# Tuning a minibinder against 5-formyltetrahydrofolate cyclo-ligase

The surface this binder covers on bacterial 5-formyltetrahydrofolate cyclo-ligase has two parts: an arginine-rich helix, and a largely hydrophobic patch framed by loops. The binder is a helical protein of 74 residues. All structures and binding outcomes here are computational estimates, and none has been measured.

Target sequence: MTDRRSLRRRMRQARRALSPRQRQQLAEAVDRRLHRHKLFYASRHIAAYLAVDGEVDATPLMQRAWAMGKILYLPVLLPCGENRLWFAPYRPGDKLVPNRFGILEPARAAHTRVSPHRLDLVLAPLVAFDNQGNRLGMGGGFYDRSFAYLARHRSYRRPRLLGLAYEFQRQPQLDHQPWDVPLAGVATEARISLFDFNTTSKLGRE

Starting binder: MIAFDEAFFKNFLGLSPEDAREMLRLYREYEEYQDENDTDSDAVMEEYLSKARSKFPQIEEEKFEIYTKLLKNY

This is the structural model for those sequences.
């Protein structure tokens, strides 16, 4: 627990140290690698996010998703007490309003939001990740709670969680819990890493 | 996804724009102290929270308690 807080602090500090030009260049590099990858190209229902606090800017990917005719979503916080995410469609020109934490959500989200299982791909921000698909988020467990069903129901293959991160956020190994929802991969400015998780083990090859 | 920034302090804690900027200044001082001293001690965090509570008594108690819990996991 103390190690996770310290790692979160150091990684947030490193993200904030990037200049606006560096952030733009790194975001463009992530976009160039990911939009041509089958994981992105073959997905129709894609959730992204609005970057805060130095997170990788997903805007170029959102613009590509719209240009390719994909249906884009933004995370929406469910009412207090659940700390879970649902997702609302987000189209060019849609109005955004702050939620209870000041995070922008589509203004019509209460009427349009859908559960995570309707998505093909979720682009998720990270604080850190390793080569086993473990991730460290900002805390609060929002993504873990929102996608917990993937860990319990191995027959579900959707959505796949793809982290967007900077290469410096890669760690040798992260502590993890059995209930943590692992990443299918991570896209950085340097590479796309896919993790070998057997989500079809119930098919009897285990 | 959650950031403790001016928007958070305005929307969740209900602070005016001026007070939200001052709260952000206080929070950044706390982060800077942690970085300079390479510490994540609960005592440093509780001192920050005490200063913030005292400086902004208008923050609803329930909201401040939620903020405290979010900060501990941040």
């Amino acid at each position: 627990m103390t190690d996770r807080r310290s790692l979160r602090r150091r990684m947030r500090q490193a993200r904030r140290a990037l200049s606006p030009r560096q952030r733009q260049q790194l975001a463009e590099a992530v976009d160039r690698r990911l939009h041509r990858h089958k994981l992105f190209y073959a997905s129709r229902h894609i959730a992204a996010y609005l970057a805060v606090d130095g997170e990788v800017d997903a805007t170029p990917l959102m613009q590509r998703a719209w240009a390719m005719g994909k249906i884009l979503y933004l995370p929406v916080l469910l009412p207090c007490g659940e700390n879970r995410l649902w997702f609302a469609p987000y189209r060019p020109g849609d109005k955004l309003v702050p939620n209870r934490f000041g995070i922008l959500e589509p203004a019509r989200a209460a009427h349009t939001r859908v559960s995570p299982h309707r998505l093909d791909l979720v682009l998720a921000p990270l604080v850190a990740f390793d080569n086993q698909g473990n991730r460290l988020g900002m805390g609060g467990g929002f993504y873990d709670r929102s996608f917990a069903y993937l860990a319990r129901h191995r027959s579900y293959r959707r959505p796949r969680l793809l982290g967007l991160a900077y290469e410096f956020q890669r760690q040798p190994q992260l502590d993890h819990q059995p209930w943590d929802v692992p990443l299918a991969g991570v896209a950085t400015e340097a590479r796309i890493s896919l993790f070998d998780f057997n989500t079809t083990s119930k098919l009897g090859r285990e | 996804m959650i950031a403790f920034d001016e928007a958070f302090f305005k929307n969740f804690l209900g602070l005016s724009p001026e007070d939200a900027r001052e709260m952000l200044r206080l929070y950044r001082e706390y982060e800077e102290y942690q970085d300079e001293n390479d510490t994540d001690s609960d005592a440093v965090m509780e001192e920050y929270l005490s200063k913030a509570r005292s400086k902004f008594p208008q923050i609803e108690e329930e909201k401040f308690e939620i903020y405290t819990k979010l900060l501990k996991n941040y």

Each step mutates the best design so far and is compared with it. Mutations carry forward only where I say so.

## The loop patch and the arginine helix

Step 1 is A to S at position 7, in helix 1, and it improves predicted affinity. The alanine only grazes target F101 and G102, while serine sits against G102 and hydrogen-bonds to its backbone. Glycine leaves its backbone accessible, which probably suits a small hydroxyl partner. S7 is kept.

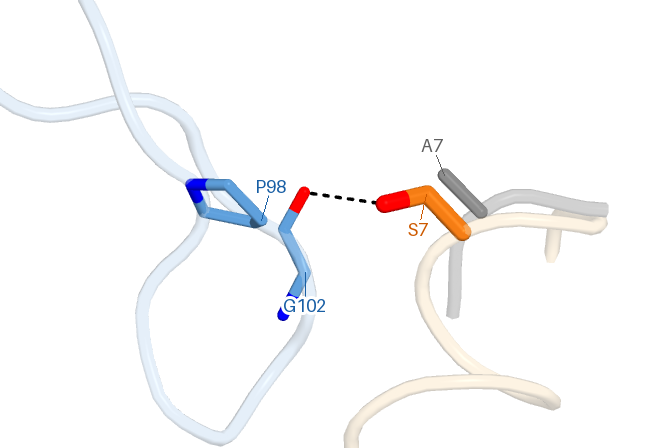
A to S at position 7 near target P98 and G102, with the old side chain gray, the new one orange and target residues blue. Here and below, any dashes link polar atoms that lie close in one sampled model; the description keeps to bonds found in a majority of the models.

Step 2 pairs Q to Y at position 34 with N to M at position 73, and binding is expected to fall sharply. Beforehand, Q34 in helix 2 rests on target R9, and N73 in helix 4 makes a backbone hydrogen bond to target R8. The variant cannot be placed reliably, so there are no new contacts to interpret.

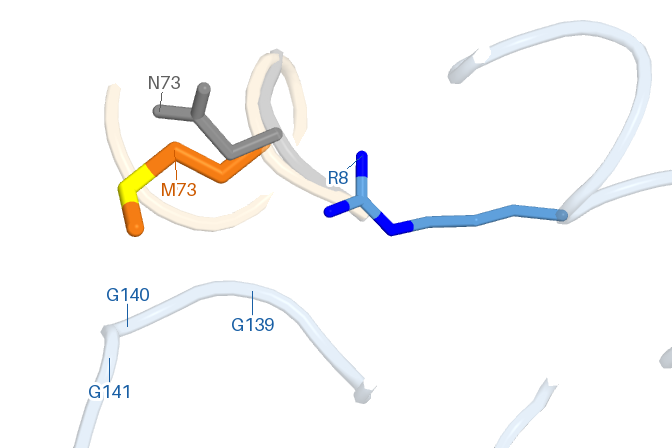
N to M at position 73, overlaid on the earlier pose, near target R8, G139, G140 and G141.

Step 3, T to S at position 39, gives a looser predicted grip. Both side chains only brush target R9 from this binder loop, so the contacts don't explain it. Threonine's branching may help shape the loop.

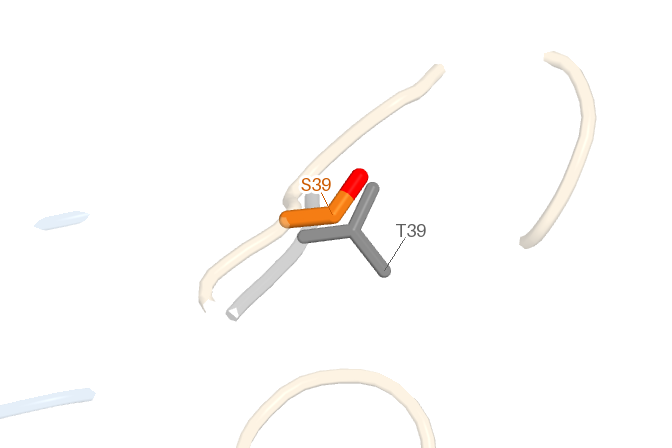
T to S at position 39, with no target residue close enough to draw.

## The N-terminal contacts and the helices behind them

Step 4 combines I to K at position 2 with N to A at position 11, and greatly weakens predicted affinity. I2, in the binder's opening loop, lies against target F101 and F142, while N11 in helix 1 meets target P98 and G102. No dependable pose emerges afterwards. A charge between phenylalanines is plausibly costly, but the alanine could contribute too.

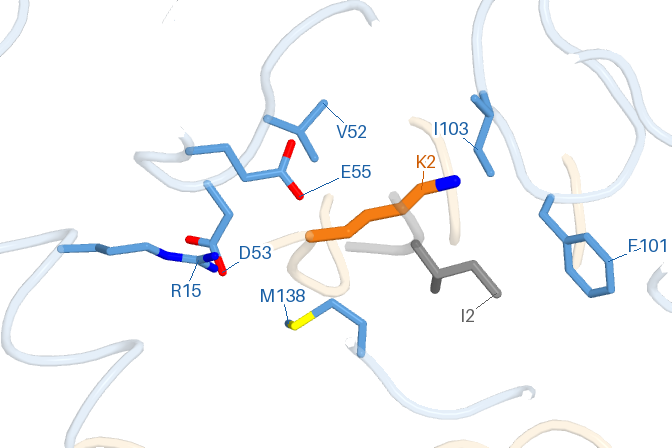
I to K at position 2, overlaid on the earlier pose, near target residues including F101, I103 and M138.

With step 5, M to L at position 1, binding is expected to decrease. Leucine still touches target P75, L85 and I103, but the backbone hydrogen bond to target E55 disappears. Flexible methionine may fill this pocket while letting the chain end sit where it can make that bond.

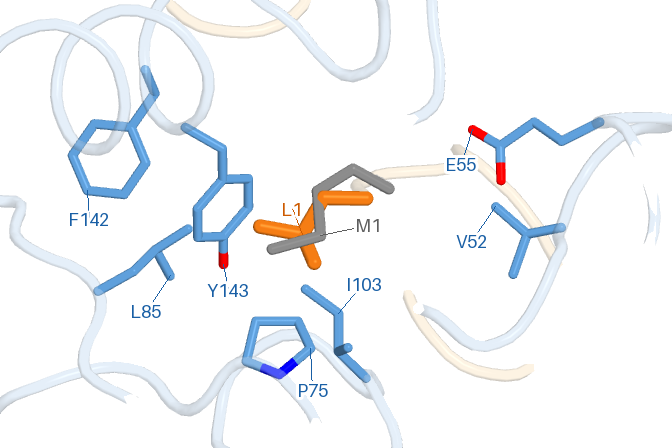
M to L at position 1 among target residues including E55, P75, L85 and I103.

Step 6 makes L to R at position 26 and K to R at position 51, and the modelled grip is much looser. These sites, in helices 2 and 3, have no lasting target contact before or after. Elsewhere, binder E31 gains a salt bridge to target R12, but binder D38 loses its bridge to target R9 and binder Y74 its hydrogen bond to target D53. That suggests an indirect effect, perhaps through shifted helices.

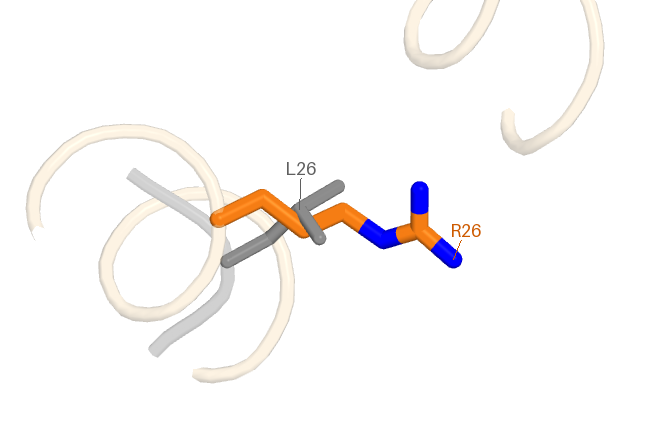
L to R at position 26, with no target residue within drawing range.

Step 7, F to V at position 12 in helix 1, weakens predicted affinity. Phenylalanine covers target R100 and F101, whereas valine reaches only F101. Despite some new packing elsewhere, binder S7 loses its hydrogen bond and binder N11 comes off target P98 and G102. The large ring seems to seat this whole stretch of helix.

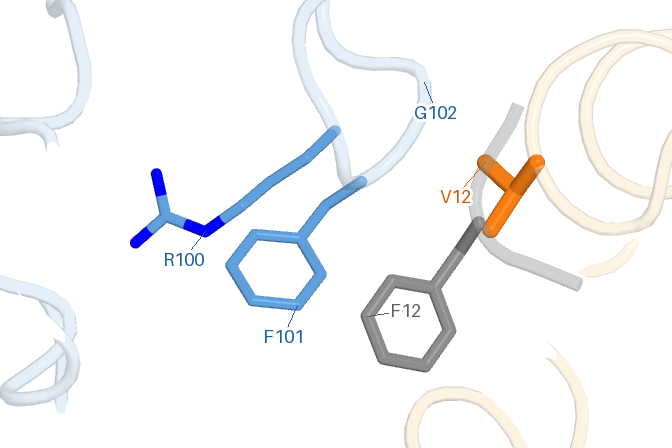
F to V at position 12 beside target R100, F101 and G102.

Step 8 brings F to D at position 8 and L to V at position 70, and binding is expected to drop steeply. F8 in helix 1 and L70 in helix 4 both press on target F101, and the variant has no trustworthy pose. A carboxylate and a shorter side chain probably spoil the greasy seat for that ring, though their shares can't be separated.

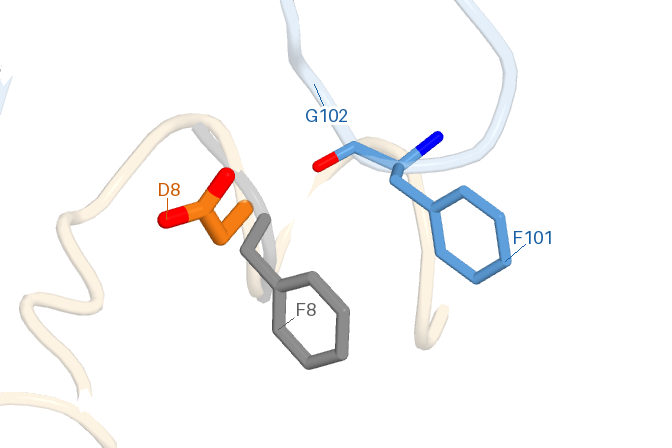
F to D at position 8, overlaid on the earlier pose, beside target F101 and G102.

Step 9, I to L at position 2, tightens the predicted grip. The side chain stays on target F101 and trades target F142 for I103. Size and hydrophobicity hardly change, so moving the branch point probably gives a better fit. L2 is kept.

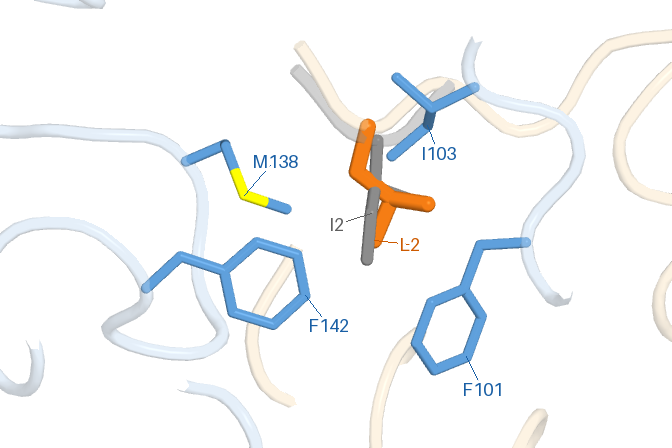
I to L at position 2 among target F101, I103, M138 and F142.

Step 10 joins L to Y at position 2 with K to Y at position 72, and lowers predicted affinity a great deal. Y2 keeps target I103 but leaves F101 for F142, and binder A3 and D40 lose their packing on target V52 and R5, respectively. Position 72, in helix 4, just skims target R5 either way. I suspect the departure from F101, but neither mutation is tested alone.

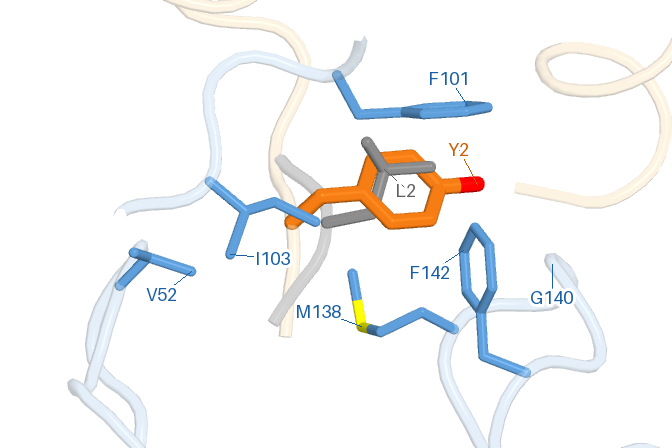
L to Y at position 2 near target residues including F101, I103 and F142.

Once step 11 adds M to K at position 1 and F to Y at position 8, binding is expected to decline heavily. M1 has been nestled among target P75, L85, I103, F142 and Y143, and F8 against target F101. The variant's placement is too uncertain to read. Both mutations add polarity at hydrophobic contacts, so either could be responsible.

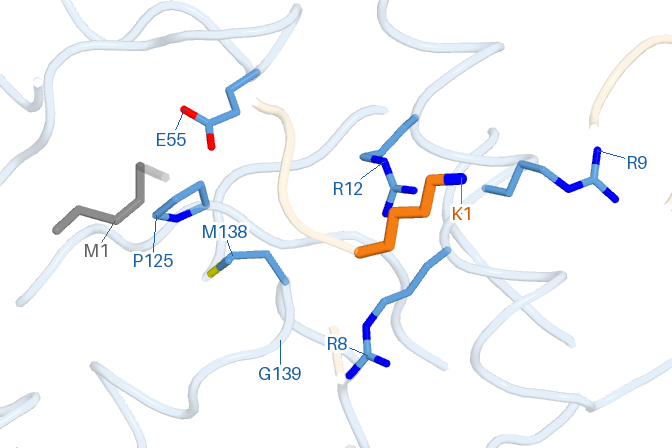
M to K at position 1, overlaid on the earlier pose, with target residues including R12, E55, P125 and M138.

## Both faces of the site and the binder's C-terminus

Step 12 makes N to Y at position 11 and M to I at position 45, and the computed grip is tighter. Y11 meets the same target P98 and G102, presumably with a broader surface, as rings often stack well on proline. In helix 3, I45 settles onto target R5, which methionine hardly reached. Binder D35 also gains a salt bridge to target R16, and new hydrogen bonds reach target R5 and S6. Both mutations are kept, and the credit goes to the pair.

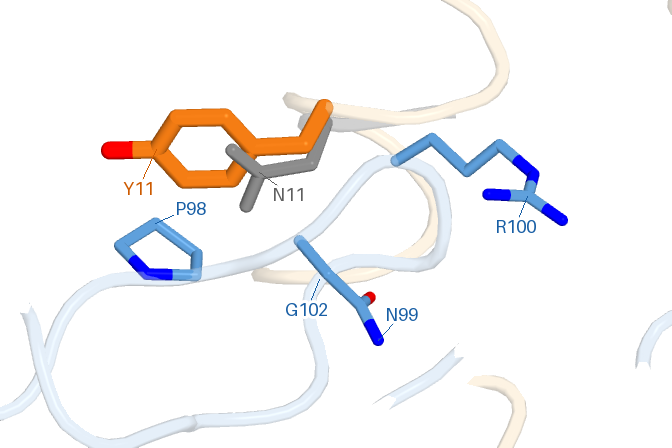
N to Y at position 11 beside target P98, N99, R100 and G102.

Step 13, Q to D at position 34 with Y to G at position 74, reduces predicted affinity. D34 forms a salt bridge with target R9, but binder D38 loses its own. The terminal tyrosine had lain on target R12 and M138 and hydrogen-bonded to target D53, while glycine makes only glancing contact. Losing the ring probably outweighs anything the extra acid offers.

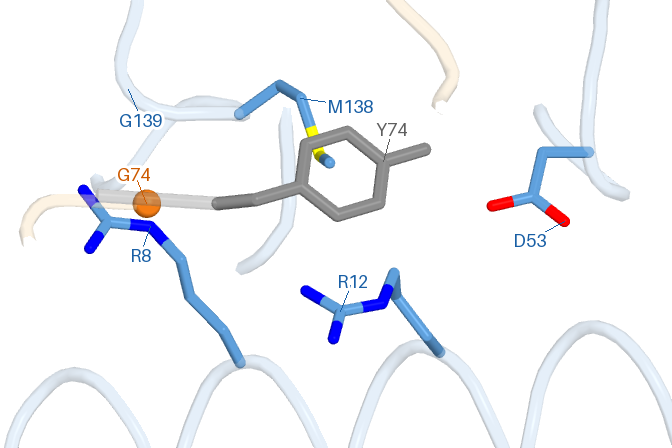
Y to G at position 74 near target R8, R12, D53, M138 and G139.

## Behind the interface

With step 14, R to K at position 21, binding is expected to stay about level. This helix 2 site keeps its charge and has no persistent target contact either way. Binder L2 slips off target I103 and binder L70 off target F101, apparently at little cost. R21 stays.

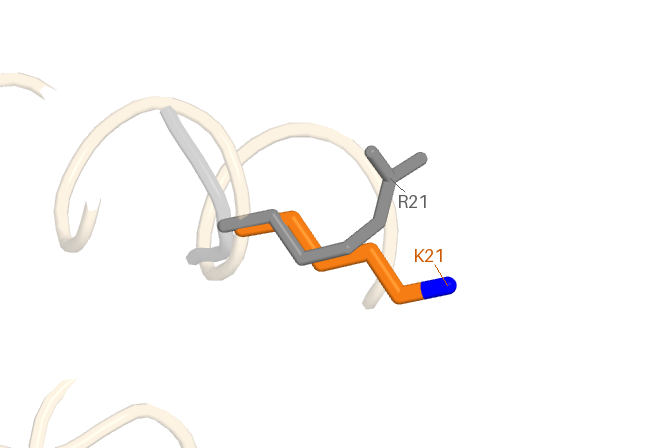
R to K at position 21, with no target residue near enough to show.

Step 15 makes D to N at position 5 and I to E at position 66, and the predicted grip is firmer. Neither site, in the opening loop and helix 4 respectively, steadily touches the target before or after, and binder L2 loses contact with target I103. The contacts don't account for the gain. Both mutations carry forward.

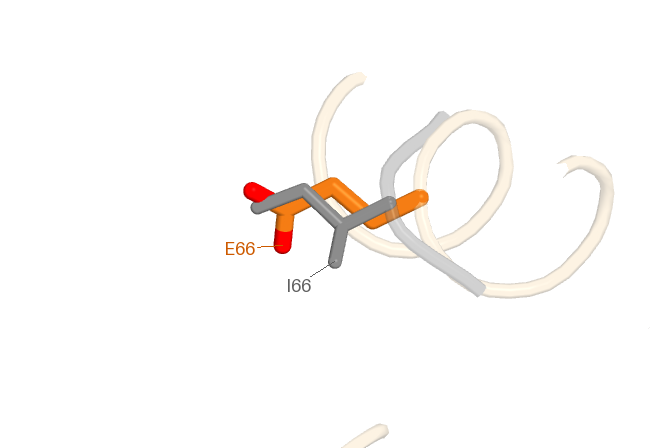
I to E at position 66, with no target residue close enough to appear.

## Back at the target's loops and arginines

Step 16, S to Y at position 7 with S to W at position 41, severely weakens predicted affinity. Y7 still touches target G102 but lacks serine's hydrogen bond. In the binder's middle loop, S41 skimmed target R5, whereas W41 leans on target R9. Binder D35 loses target Q13 and R16, and binder R28 gains a bridge to target D53 while crowding the like-charged R16. Bulk at either site may displace useful polar contacts.

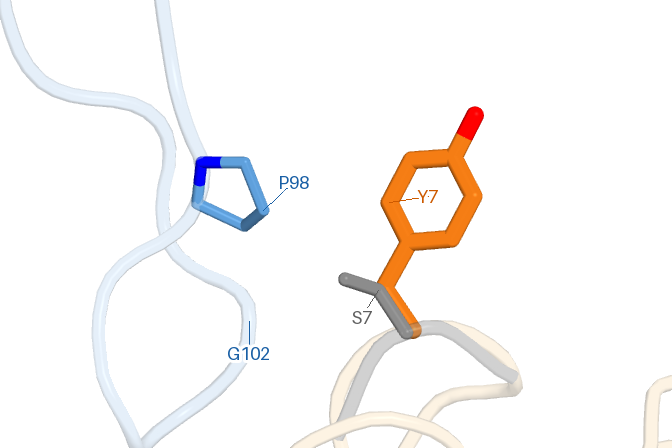
S to Y at position 7 beside target P98 and G102.

After step 17, A to I at position 3 with Y to E at position 74, binding is expected to decrease. In the opening loop, I3 keeps target V52 and adds D53. E74 makes a backbone hydrogen bond to target R8 but gives up tyrosine's hold on target R12, M138 and D53. As in step 13, the missing ring is the likely cause, though again it isn't isolated.

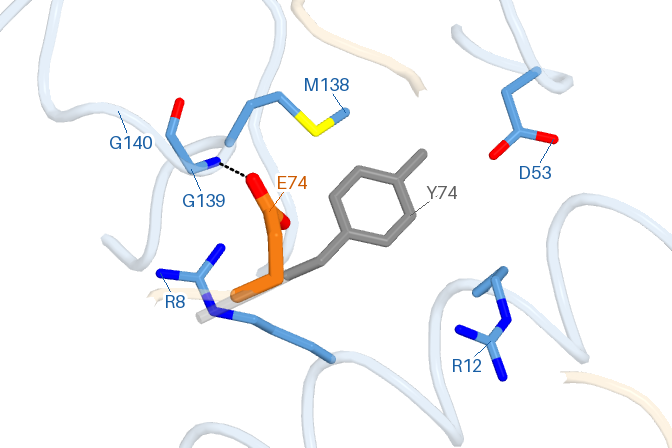
Y to E at position 74 near target residues including R8, R12, D53 and M138.

Step 18, L to F at position 2, leaves the modelled grip about the same. Leucine here touches only target F101, and phenylalanine adds I103, M138 and F142. Wider contact need not help, perhaps because fitting the ring has its own cost. L2 stays.

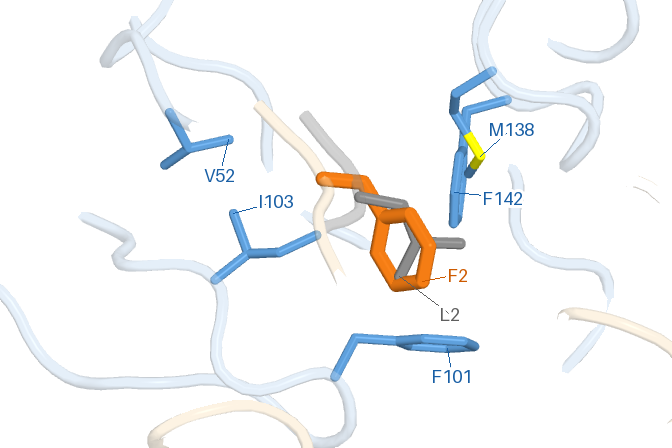
L to F at position 2 among target V52, F101, I103, M138 and F142.

## The whole interface

The best design overall comes from step 15 and is predicted to bind far better than the start. It carries L2, N5, S7, Y11, I45 and E66.

Final binder: MLAFNESFFKYFLGLSPEDAREMLRLYREYEEYQDENDTDSDAVIEEYLSKARSKFPQIEEEKFEEYTKLLKNY

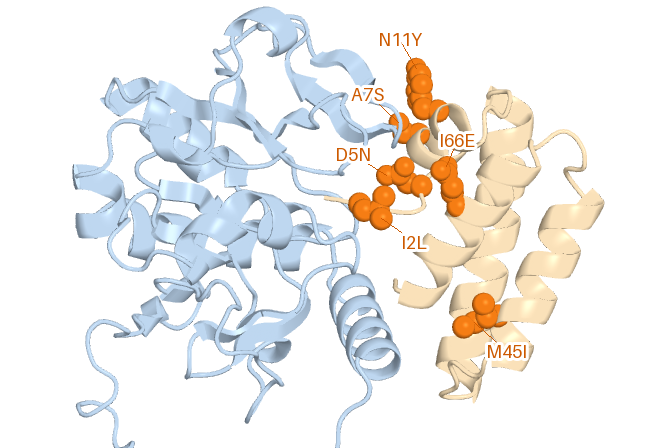
The final complex, with the target pale blue, the binder pale orange and side chains that differ from the start as orange spheres.

On the hydrophobic patch, the predictions favor methionine at binder position 1, leucine or phenylalanine at 2, and phenylalanines at 8 and 12 around target F101. They prefer a small hydrogen-bonding serine at 7 against target G102, and tyrosine at 11 together with isoleucine at 45.

Along the arginine helix, the favored design sets binder E31, D35, D38, D40 and D42 against target R5, R9 and R16. It keeps threonine at 39 and a tyrosine at 74 spanning target R12, M138 and D53.

The predictions argue against shrinking position 12 or putting leucine at 1. Less certainly, since the evidence comes from paired mutations, they disfavor charge at 1, 2 or 8, bulk at 7 and 41, and losing the ring at 74. Positions off the interface also deserve care, because they can move predicted binding in either direction.